A binder for this site on the DUF503 domain-containing protein from Thermanaerovibrio faces a mixed surface. Exposed strand backbone offers hydrogen bonds, hydrophobic side chains alternate with acidic ones, and arginines stand on the flanks. An antibody Fv has to cover the nonpolar parts while giving the polar groups partners that make up for the water they lose.

Target sequence: MTARGWIGYLKVDLLSSSFQTLKDRRSWIRSTLDQARGKFNVSVGDLSPDGAVTRVTLCFALAGSSSSDVEGRLGSLRSLVSRMAEDHGLEVLDFWEEVLCDDDI

Starting Fv: VH: EVQLVQSGAEVKKPGSSVKVSCKASGYTFTISTMHWVRQAPGQGLEWIGYIIPLDGDTKYAQKFQGRVTLTSDKSTSTAYMELSSLRSEDTAVYYCARKYKGGMYLDVWGQGTTVTVSS VL: DIQMTQSPSSLSASVGDRVTITCRASEHIHNFLSWYQQKPGKVPKLLIYNADNLAEGVPSRFSGSGSGTDFTLTISSLQPEDVATYYCQHLQWSQSTFGQGTRLEIK

The predicted pose of the binder on its target:
């Protein structure tokens, strides 16, 4: 029997009418990504479109030792993103989530 | 209090179009996604699509692609659904429903608009 | 597209009974599932979100469980006012699908 690794991926699309500048958007994104890294030890990415203060797209990746561990951490990560969004008047437009075993890659 | 108030019942002939309105109050209309769902008599709920009022972006269920148009008016906080080339099977109650801003579910529903298509 | 299959299509139960309704997704949807209640002649109302979270104002006799493809709505002790049709819904990937509904009646 070979030990199995698990990979989790989360992409989130958000909508905002509350950012006045791209600097405001960047600040929120950095804070959110920093909290995600600190709390969940995840890799993070900012995929937000250039020049659009109204749209934010973030992605996250993590590794775990079981599917249930990965699913649980992804769930907690979604909750963090939703709270950070709510605190600044953003709407979560969509989540895209995937959990894979390393045999499936 | 969050409310969605829809326009009144419509009776239409086959081949015509109908436009249903949904006036929102009690929340920030522009950033919240508005969904449309219908229910034929004695049948279940069927998703039609959504609009993002802030920028006008829409998505439609494949079944309705080409016949449905979702629009909104930010100044009146009103969303609209127009369905064209009506057929008898389009007879249904049409609902607007707000997606909760922090989640992937519909937390507030309008009262429904009955659309009857008959010759 | 993801299909949501509910069972049973209808059921009758007595006041005080434990009632269980299931919903199966054709693909893994994690916990992106909600439950709605539609009483006769009324509009749908959110009961459960994220598979197991009770919506505000919903009686504690309602609960949800499951993840992945198999989900359950439970009413621990059926009350007369629970006569309704219940729907599960998946909303994700810029699309949505409802289950076909489960009609619940009191004997």

Computation, rather than experiment, supplies every structure here and every verdict on whether binding rises, falls or holds. Numbering is sequential along each chain; antibody residues are marked VH or VL, and unmarked residues belong to the target. Each variant is built on and compared with the reference, the best design so far, which is initially the starting Fv.

The first variant combines VH L54F/Y100G with VL S94P. In the reference, VH L54 rests against target L15, S17 and T54, VH Y100 grazes E86, and VL S94 hydrogen bonds to D94 through backbone and side chain. Predicted affinity is lower. No reliable pose emerges, but proline lacks both a hydroxyl and a backbone NH, so it probably serves D94 poorly.

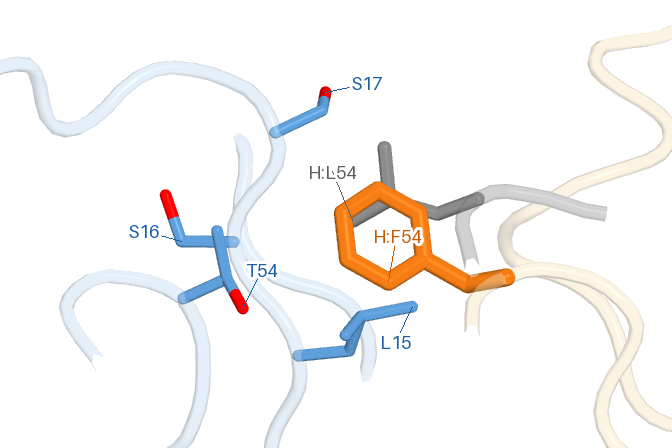
VH L54F beside target L15, S16, S17 and T54, with the old side chain gray, the new one orange and target residues blue. Throughout, dashed lines are the polar contacts of just the one model drawn; a bond that most other predictions lack is treated as absent in the text.

VH L54F/D57N/G102R alters the same leucine, an aspartate salt-bridged to target R55, and a glycine whose backbone hydrogen bonds to S82. Computed binding goes down sharply. The complex cannot be modelled with confidence; the lost charge or the added bulk could be responsible.

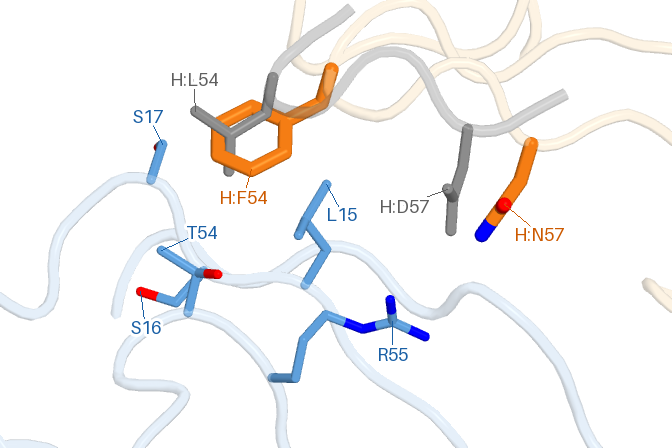
VH L54F and D57N near target L15, S17, T54 and R55.

VH S32P/D55Q/D57W replaces a serine that hydrogen bonds to target E91 and both aspartates that pair with R55. The set is predicted to weaken binding greatly. With placement uncertain, one can only suspect that it strips too many polar partners at once.

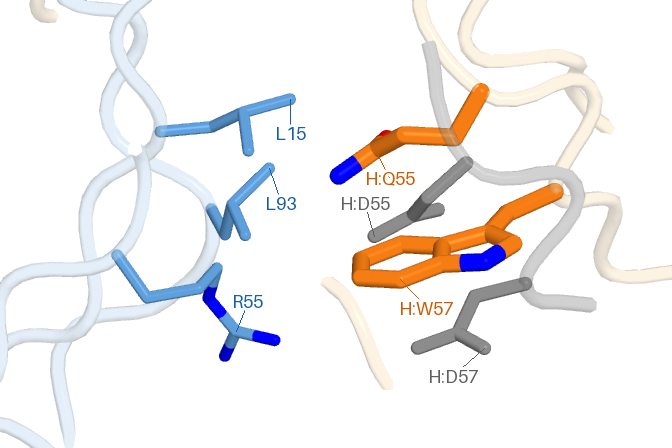
VH D55Q and D57W with target L15, R55 and L93.

Next come VH K101P and VL Q92T. The lysine lies against target E91 and bonds backbone to backbone with V92, while the glutamine hydrogen bonds to the F95 backbone. Predicted affinity is much lower, and there is no dependable structure to show which substitution matters.

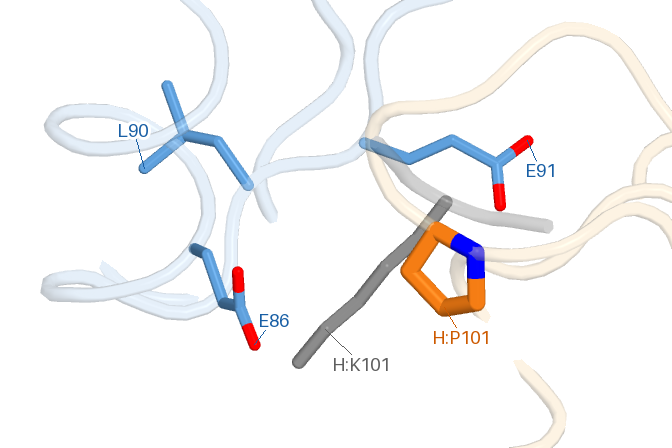
VH K101P near target E86, L90 and E91.

In VH S32D/I52V/L54M, the residues replaced are the serine bonded to target E91, an isoleucine touching L15 and L93, and the leucine beside it. Computed binding goes down. The pose is unresolved, though an aspartate placed next to E91 would be expected to repel it.

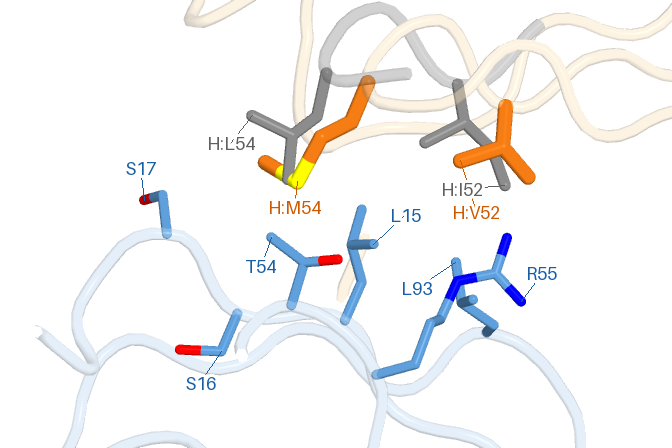
VH L54M and I52V among target L15, S17, T54, R55 and L93.

VH T33R/D57F with VL S94R changes hydrogen-bond partners of target E91 and D94, respectively VH T33 and VL S94, along with the aspartate facing R55. Predicted affinity falls a long way, and no trustworthy pose results. Arginine suits acidic neighbors in charge, but may be too long where small residues fit closely.

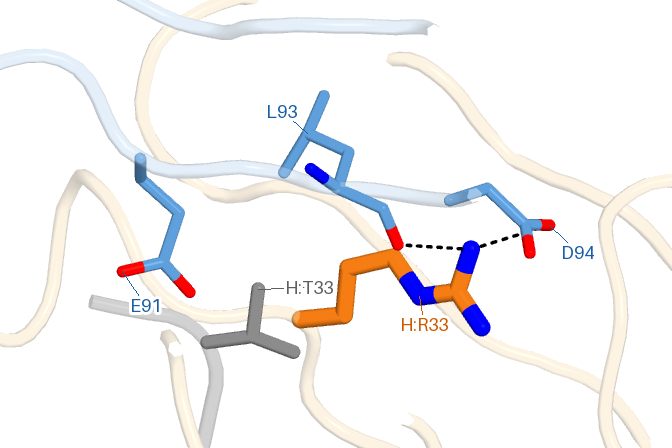
VH T33R beside target E91, L93 and D94.

VH I52V/K101R makes conservative changes to the isoleucine on target L15 and L93 and the lysine on E91. Computed binding is essentially unchanged, so the reference stays. Valine keeps L15 but loses L93; arginine retains the lysine's contacts and adds hydrogen bonds to the G89 and L90 backbone. The loss and gain may cancel, or both may matter little.

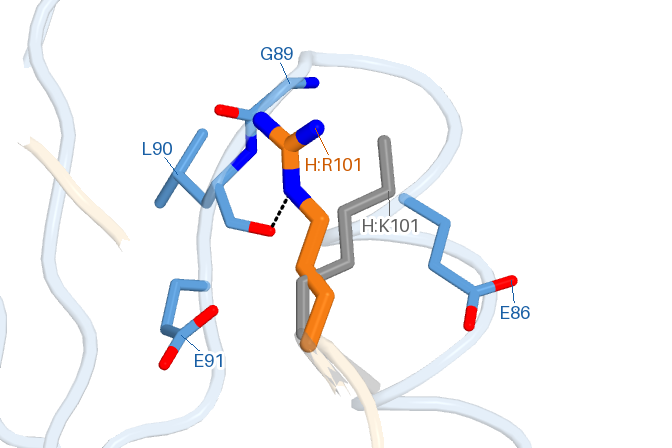
VH K101R with target E86, G89, L90 and E91.

VH I52S/K99L exchanges that isoleucine and a lysine that forms a salt bridge with target E91 and a hydrogen bond to the V92 backbone. The pair is predicted to weaken binding severely. The model gives no clear arrangement, but chemically the swap removes nonpolar cover from the target's leucines and a countercharge from its glutamate.

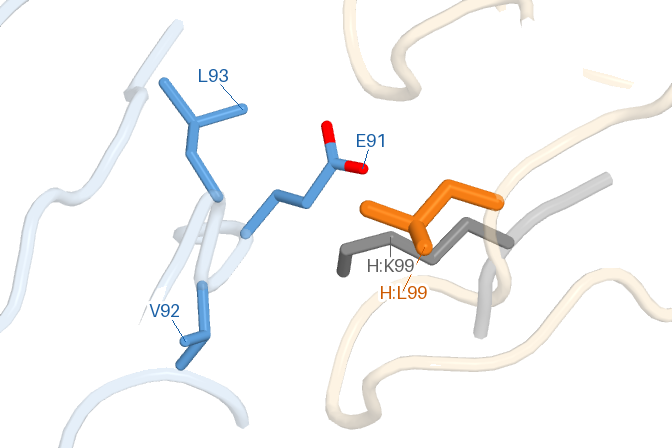
VH K99L near target E91, V92 and L93.

The following variant joins VH T33L/G102T to VL W93R. The threonine hydrogen bonds to target E91, the glycine to S82, and the tryptophan leans on W96 while its backbone bonds to D94. Predicted affinity is higher, and all three substitutions enter the reference.

VL R93 keeps the tryptophan's contacts and adds a salt bridge to target E98 and a hydrogen bond to the E97 backbone. VH L33 trades its E91 bonds for contact with L93, VH T102 settles against E86 and V92 in place of the S82 bond, and VH L54 leaves S17. Better charge matching and added packing probably outweigh the losses, though the credit cannot be divided.

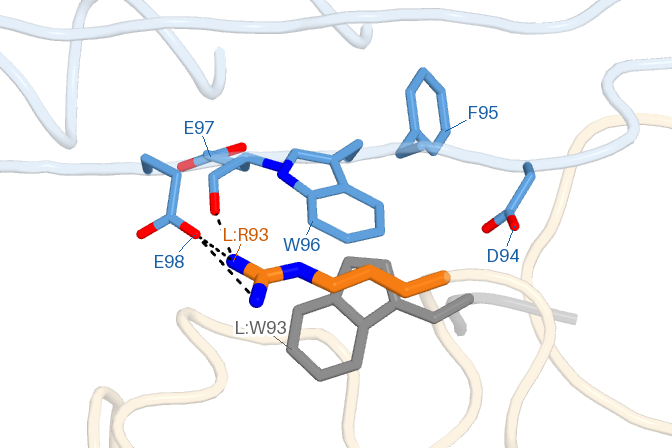
VL W93R along target D94, F95, W96, E97 and E98.

VH D55L/K101P replaces an aspartate paired with target R55 and the lysine that touches E91 and bonds to the V92 backbone. Computed binding goes up, making this the reference.

VH L55 lies against target L15 and R55, and VH P101 preserves the V92 backbone bond. VH L33 gains contact with E91, and VH T102 with S82 and A85, while VH D57 loses its salt bridge and VH M104 leaves L93. Exposed salt bridges often contribute little, so nonpolar cover may be worth more here, and proline may stiffen CDR-H3 in a useful shape. Its earlier poor showing evidently depended on the accompanying substitution or the background.

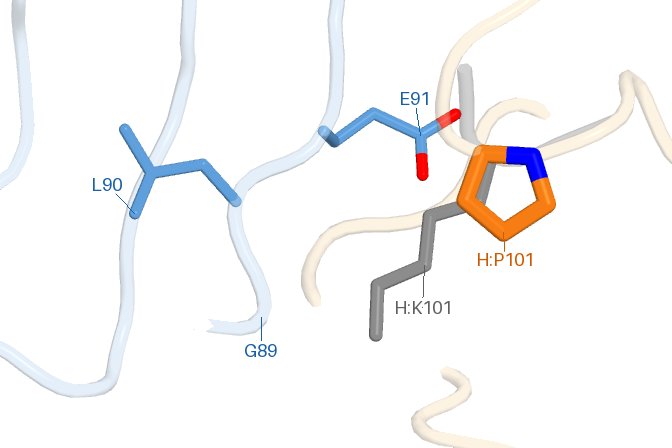
VH K101P beside target G89, L90 and E91.

VH L55D with VL Q92T reverts the leucine on target L15 and R55 and shortens the glutamine bonded to the F95 backbone. Predicted affinity is lower. Yet both salt bridges to R55 return, VH S32 gains a backbone bond to E91, and threonine still bonds to F95. Losing cover over L15 may be the cost, but VL Q92T has now appeared in two weaker predictions and is also suspect.

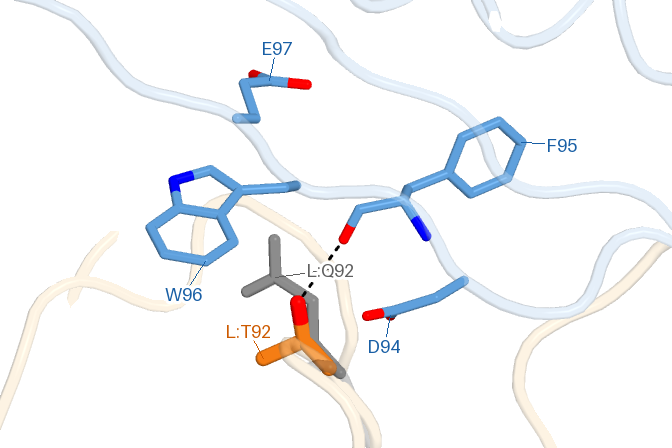
VL Q92T near target D94, F95, W96 and E97.

VH I31V/K99R/Y100L changes an isoleucine touching target L15, S17 and E91, the lysine bridging to E91, and a tyrosine that only brushes E86 and E91. Computed binding drops steeply, leaving no credible pose. Arginine conserves the charge, so if that substitution is responsible, the lysine's shape matters too.

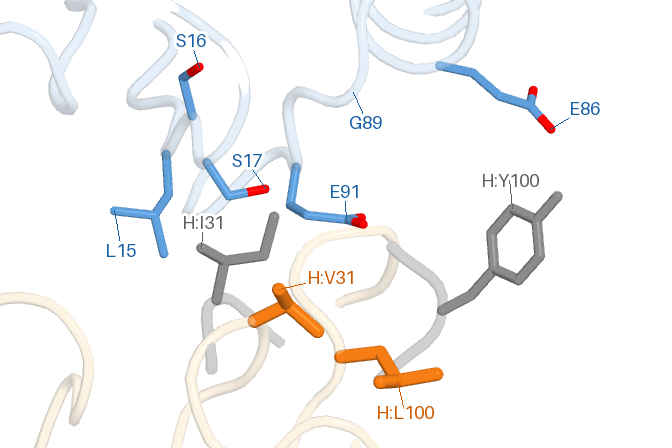
VH I31V and Y100L with target L15, S17, E86 and E91.

VH K99F with VL H30Y alters the same lysine and a histidine that hydrogen bonds to target E71 and the E97 backbone while nestling against E97, E98 and V99. Predicted affinity is far lower. The geometry is undetermined, but phenylalanine cannot pair with E91, and tyrosine may crowd the histidine's niche.

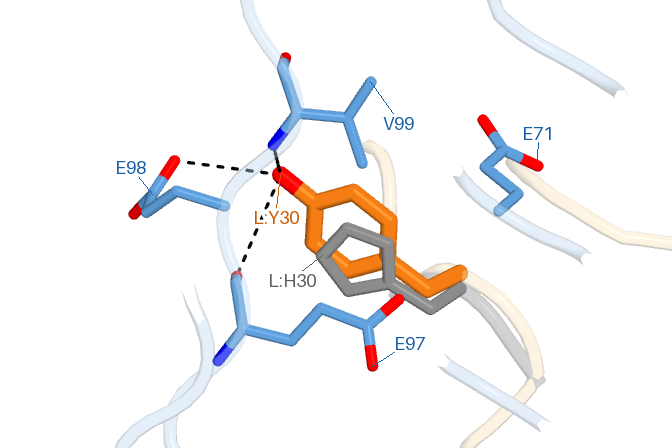
VL H30Y among target E71, E97, E98 and V99.

VH Y100S accompanies VL F32L/R93K. The tyrosine is marginal to the interface, the phenylalanine touches target R78, F95 and E97, and the arginine spans D94 to E98. Together they are predicted to weaken binding markedly. Lysine keeps the E98 salt bridge but loses the E97 backbone bond, leucine no longer reaches E97, and VH T102 withdraws from S82 and A85. A flat ring and a branched guanidinium probably fit this stretch better than their replacements.

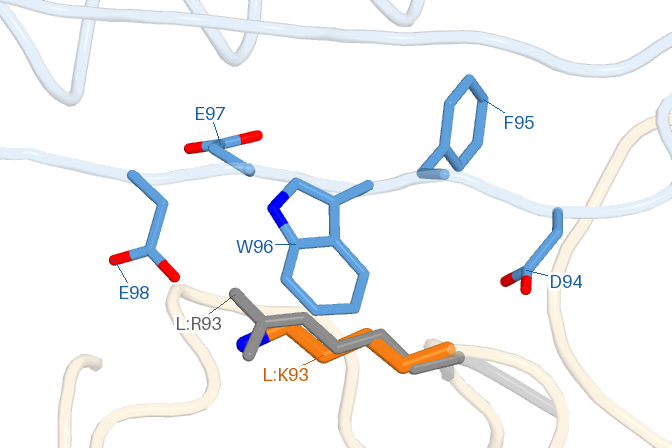
VL R93K along target D94, F95, W96, E97 and E98.

VH I31Y/P101K with VL H30K replaces the isoleucine on target L15, S17 and E91, the proline bonded to V92, and the histidine between E71 and E97. Computed binding goes down substantially. Tyrosine retains only S17, and VL K30 only E97. Although VH K101 regains E91, VH S32 loses its bond there, and VL R93 loses W96 and the E97 backbone. The fit seems to loosen on both chains despite the extra positive charge.

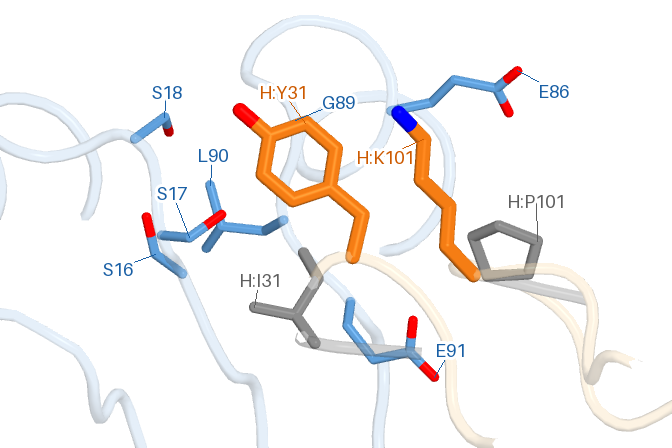
VH I31Y and P101K near target S17, E86, L90 and E91.

VH G56D and VL N31D change a glycine with no lasting target contact and an asparagine hydrogen bonded to target R78. The pair is predicted to strengthen binding and is carried into the reference. VL D31 now forms a salt bridge with R78, adding charge attraction with almost no change in size. That is the likeliest explanation, although VH D56, still without a stable contact, could help indirectly.

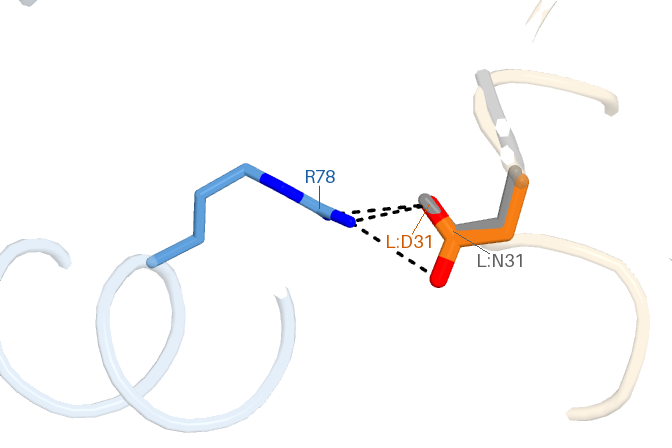
VL N31D facing target R78.

VH K99L/P101S replaces the lysine that engages target E91 and V92 and the proline bonded to the V92 backbone. Predicted affinity is much lower. Leucine merely skims V92 and L93, serine touches E91 without the backbone bond, and VL H30 loses its bond to E71. CDR-H3 thus gives up its polar hold on the strand, which likely explains the decline.

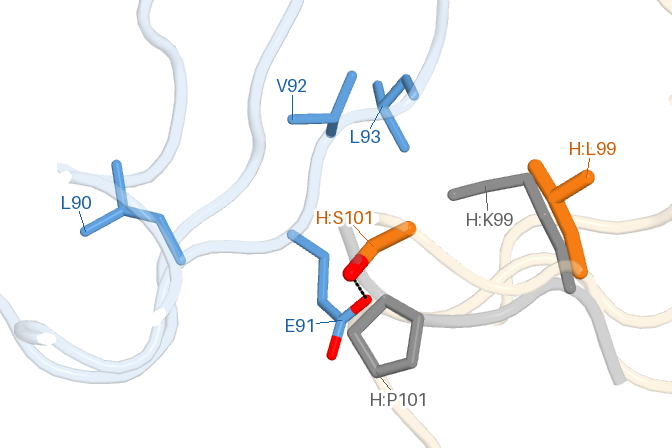
VH P101S and K99L with target L90, E91, V92 and L93.

VH I52L with VL F32I exchanges the isoleucine now resting on target L93 and the phenylalanine on R78, F95 and E97. Computed binding falls heavily. VH L52 picks up L15, but VH L55 loses it and VH L54 leaves T54, suggesting that the neighbors are displaced. VL I32 misses E97, as leucine did, again hinting that the ring is needed.

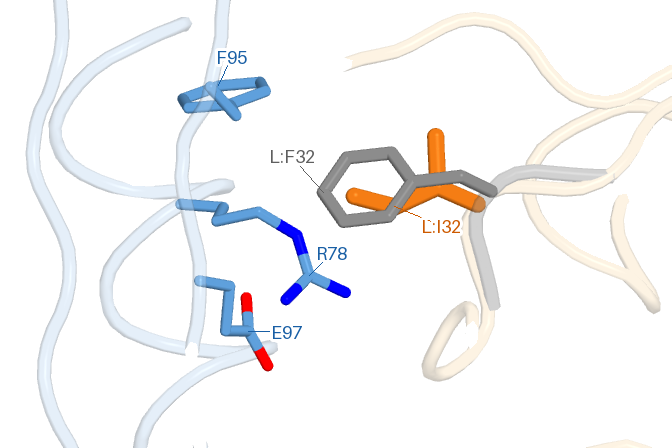
VL F32I beside target R78, F95 and E97.

The best design overall carries VH T33L/D55L/G56D/K101P/G102T and VL N31D/W93R. Its predicted affinity is far higher than that of the starting Fv, and its interface is modelled with confidence.

Final Fv: VH: EVQLVQSGAEVKKPGSSVKVSCKASGYTFTISLMHWVRQAPGQGLEWIGYIIPLLDDTKYAQKFQGRVTLTSDKSTSTAYMELSSLRSEDTAVYYCARKYPTGMYLDVWGQGTTVTVSS VL: DIQMTQSPSSLSASVGDRVTITCRASEHIHDFLSWYQQKPGKVPKLLIYNADNLAEGVPSRFSGSGSGTDFTLTISSLQPEDVATYYCQHLQRSQSTFGQGTRLEIK

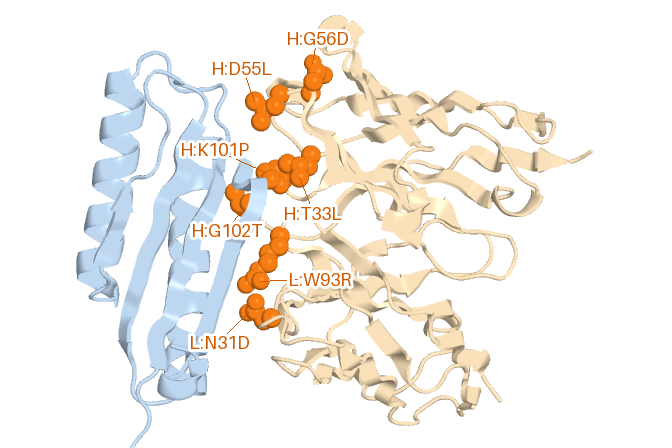
The whole final complex, with the target pale blue, the binder pale orange and side chains that differ from the start as orange spheres.

The predictions favor a binder that follows the target strand from E91 to V99, satisfying both its backbone and its acids. Lysine at VH 99 pairs with E91, proline at VH 101 keeps the backbone bond to V92, and small hydroxyl residues at VH 32 and VL 94 serve E91 and D94. Further along, the preferred residues are glutamine at VL 92 for the F95 backbone, arginine at VL 93 for E97 and E98, histidine at VL 30 for E71, and phenylalanine at VL 32 against F95 and E97.

Around target L15 and L93, the models prefer aliphatic side chains: isoleucine at VH 31 and 52, and leucine at VH 33, 54 and 55. Threonine at VH 102 fills the space against the helix. The two target arginines differ, with R78 suiting an aspartate at VL 31 and R55 accepting a leucine in place of salt bridges.

The changes to avoid are replacing VH K99, removing the ring at VL 32, and exchanging VL H30 or S94, since every variant that does so has lower predicted affinity. Because substitutions always come in groups, these preferences remain inferences, firmest where a pattern repeats.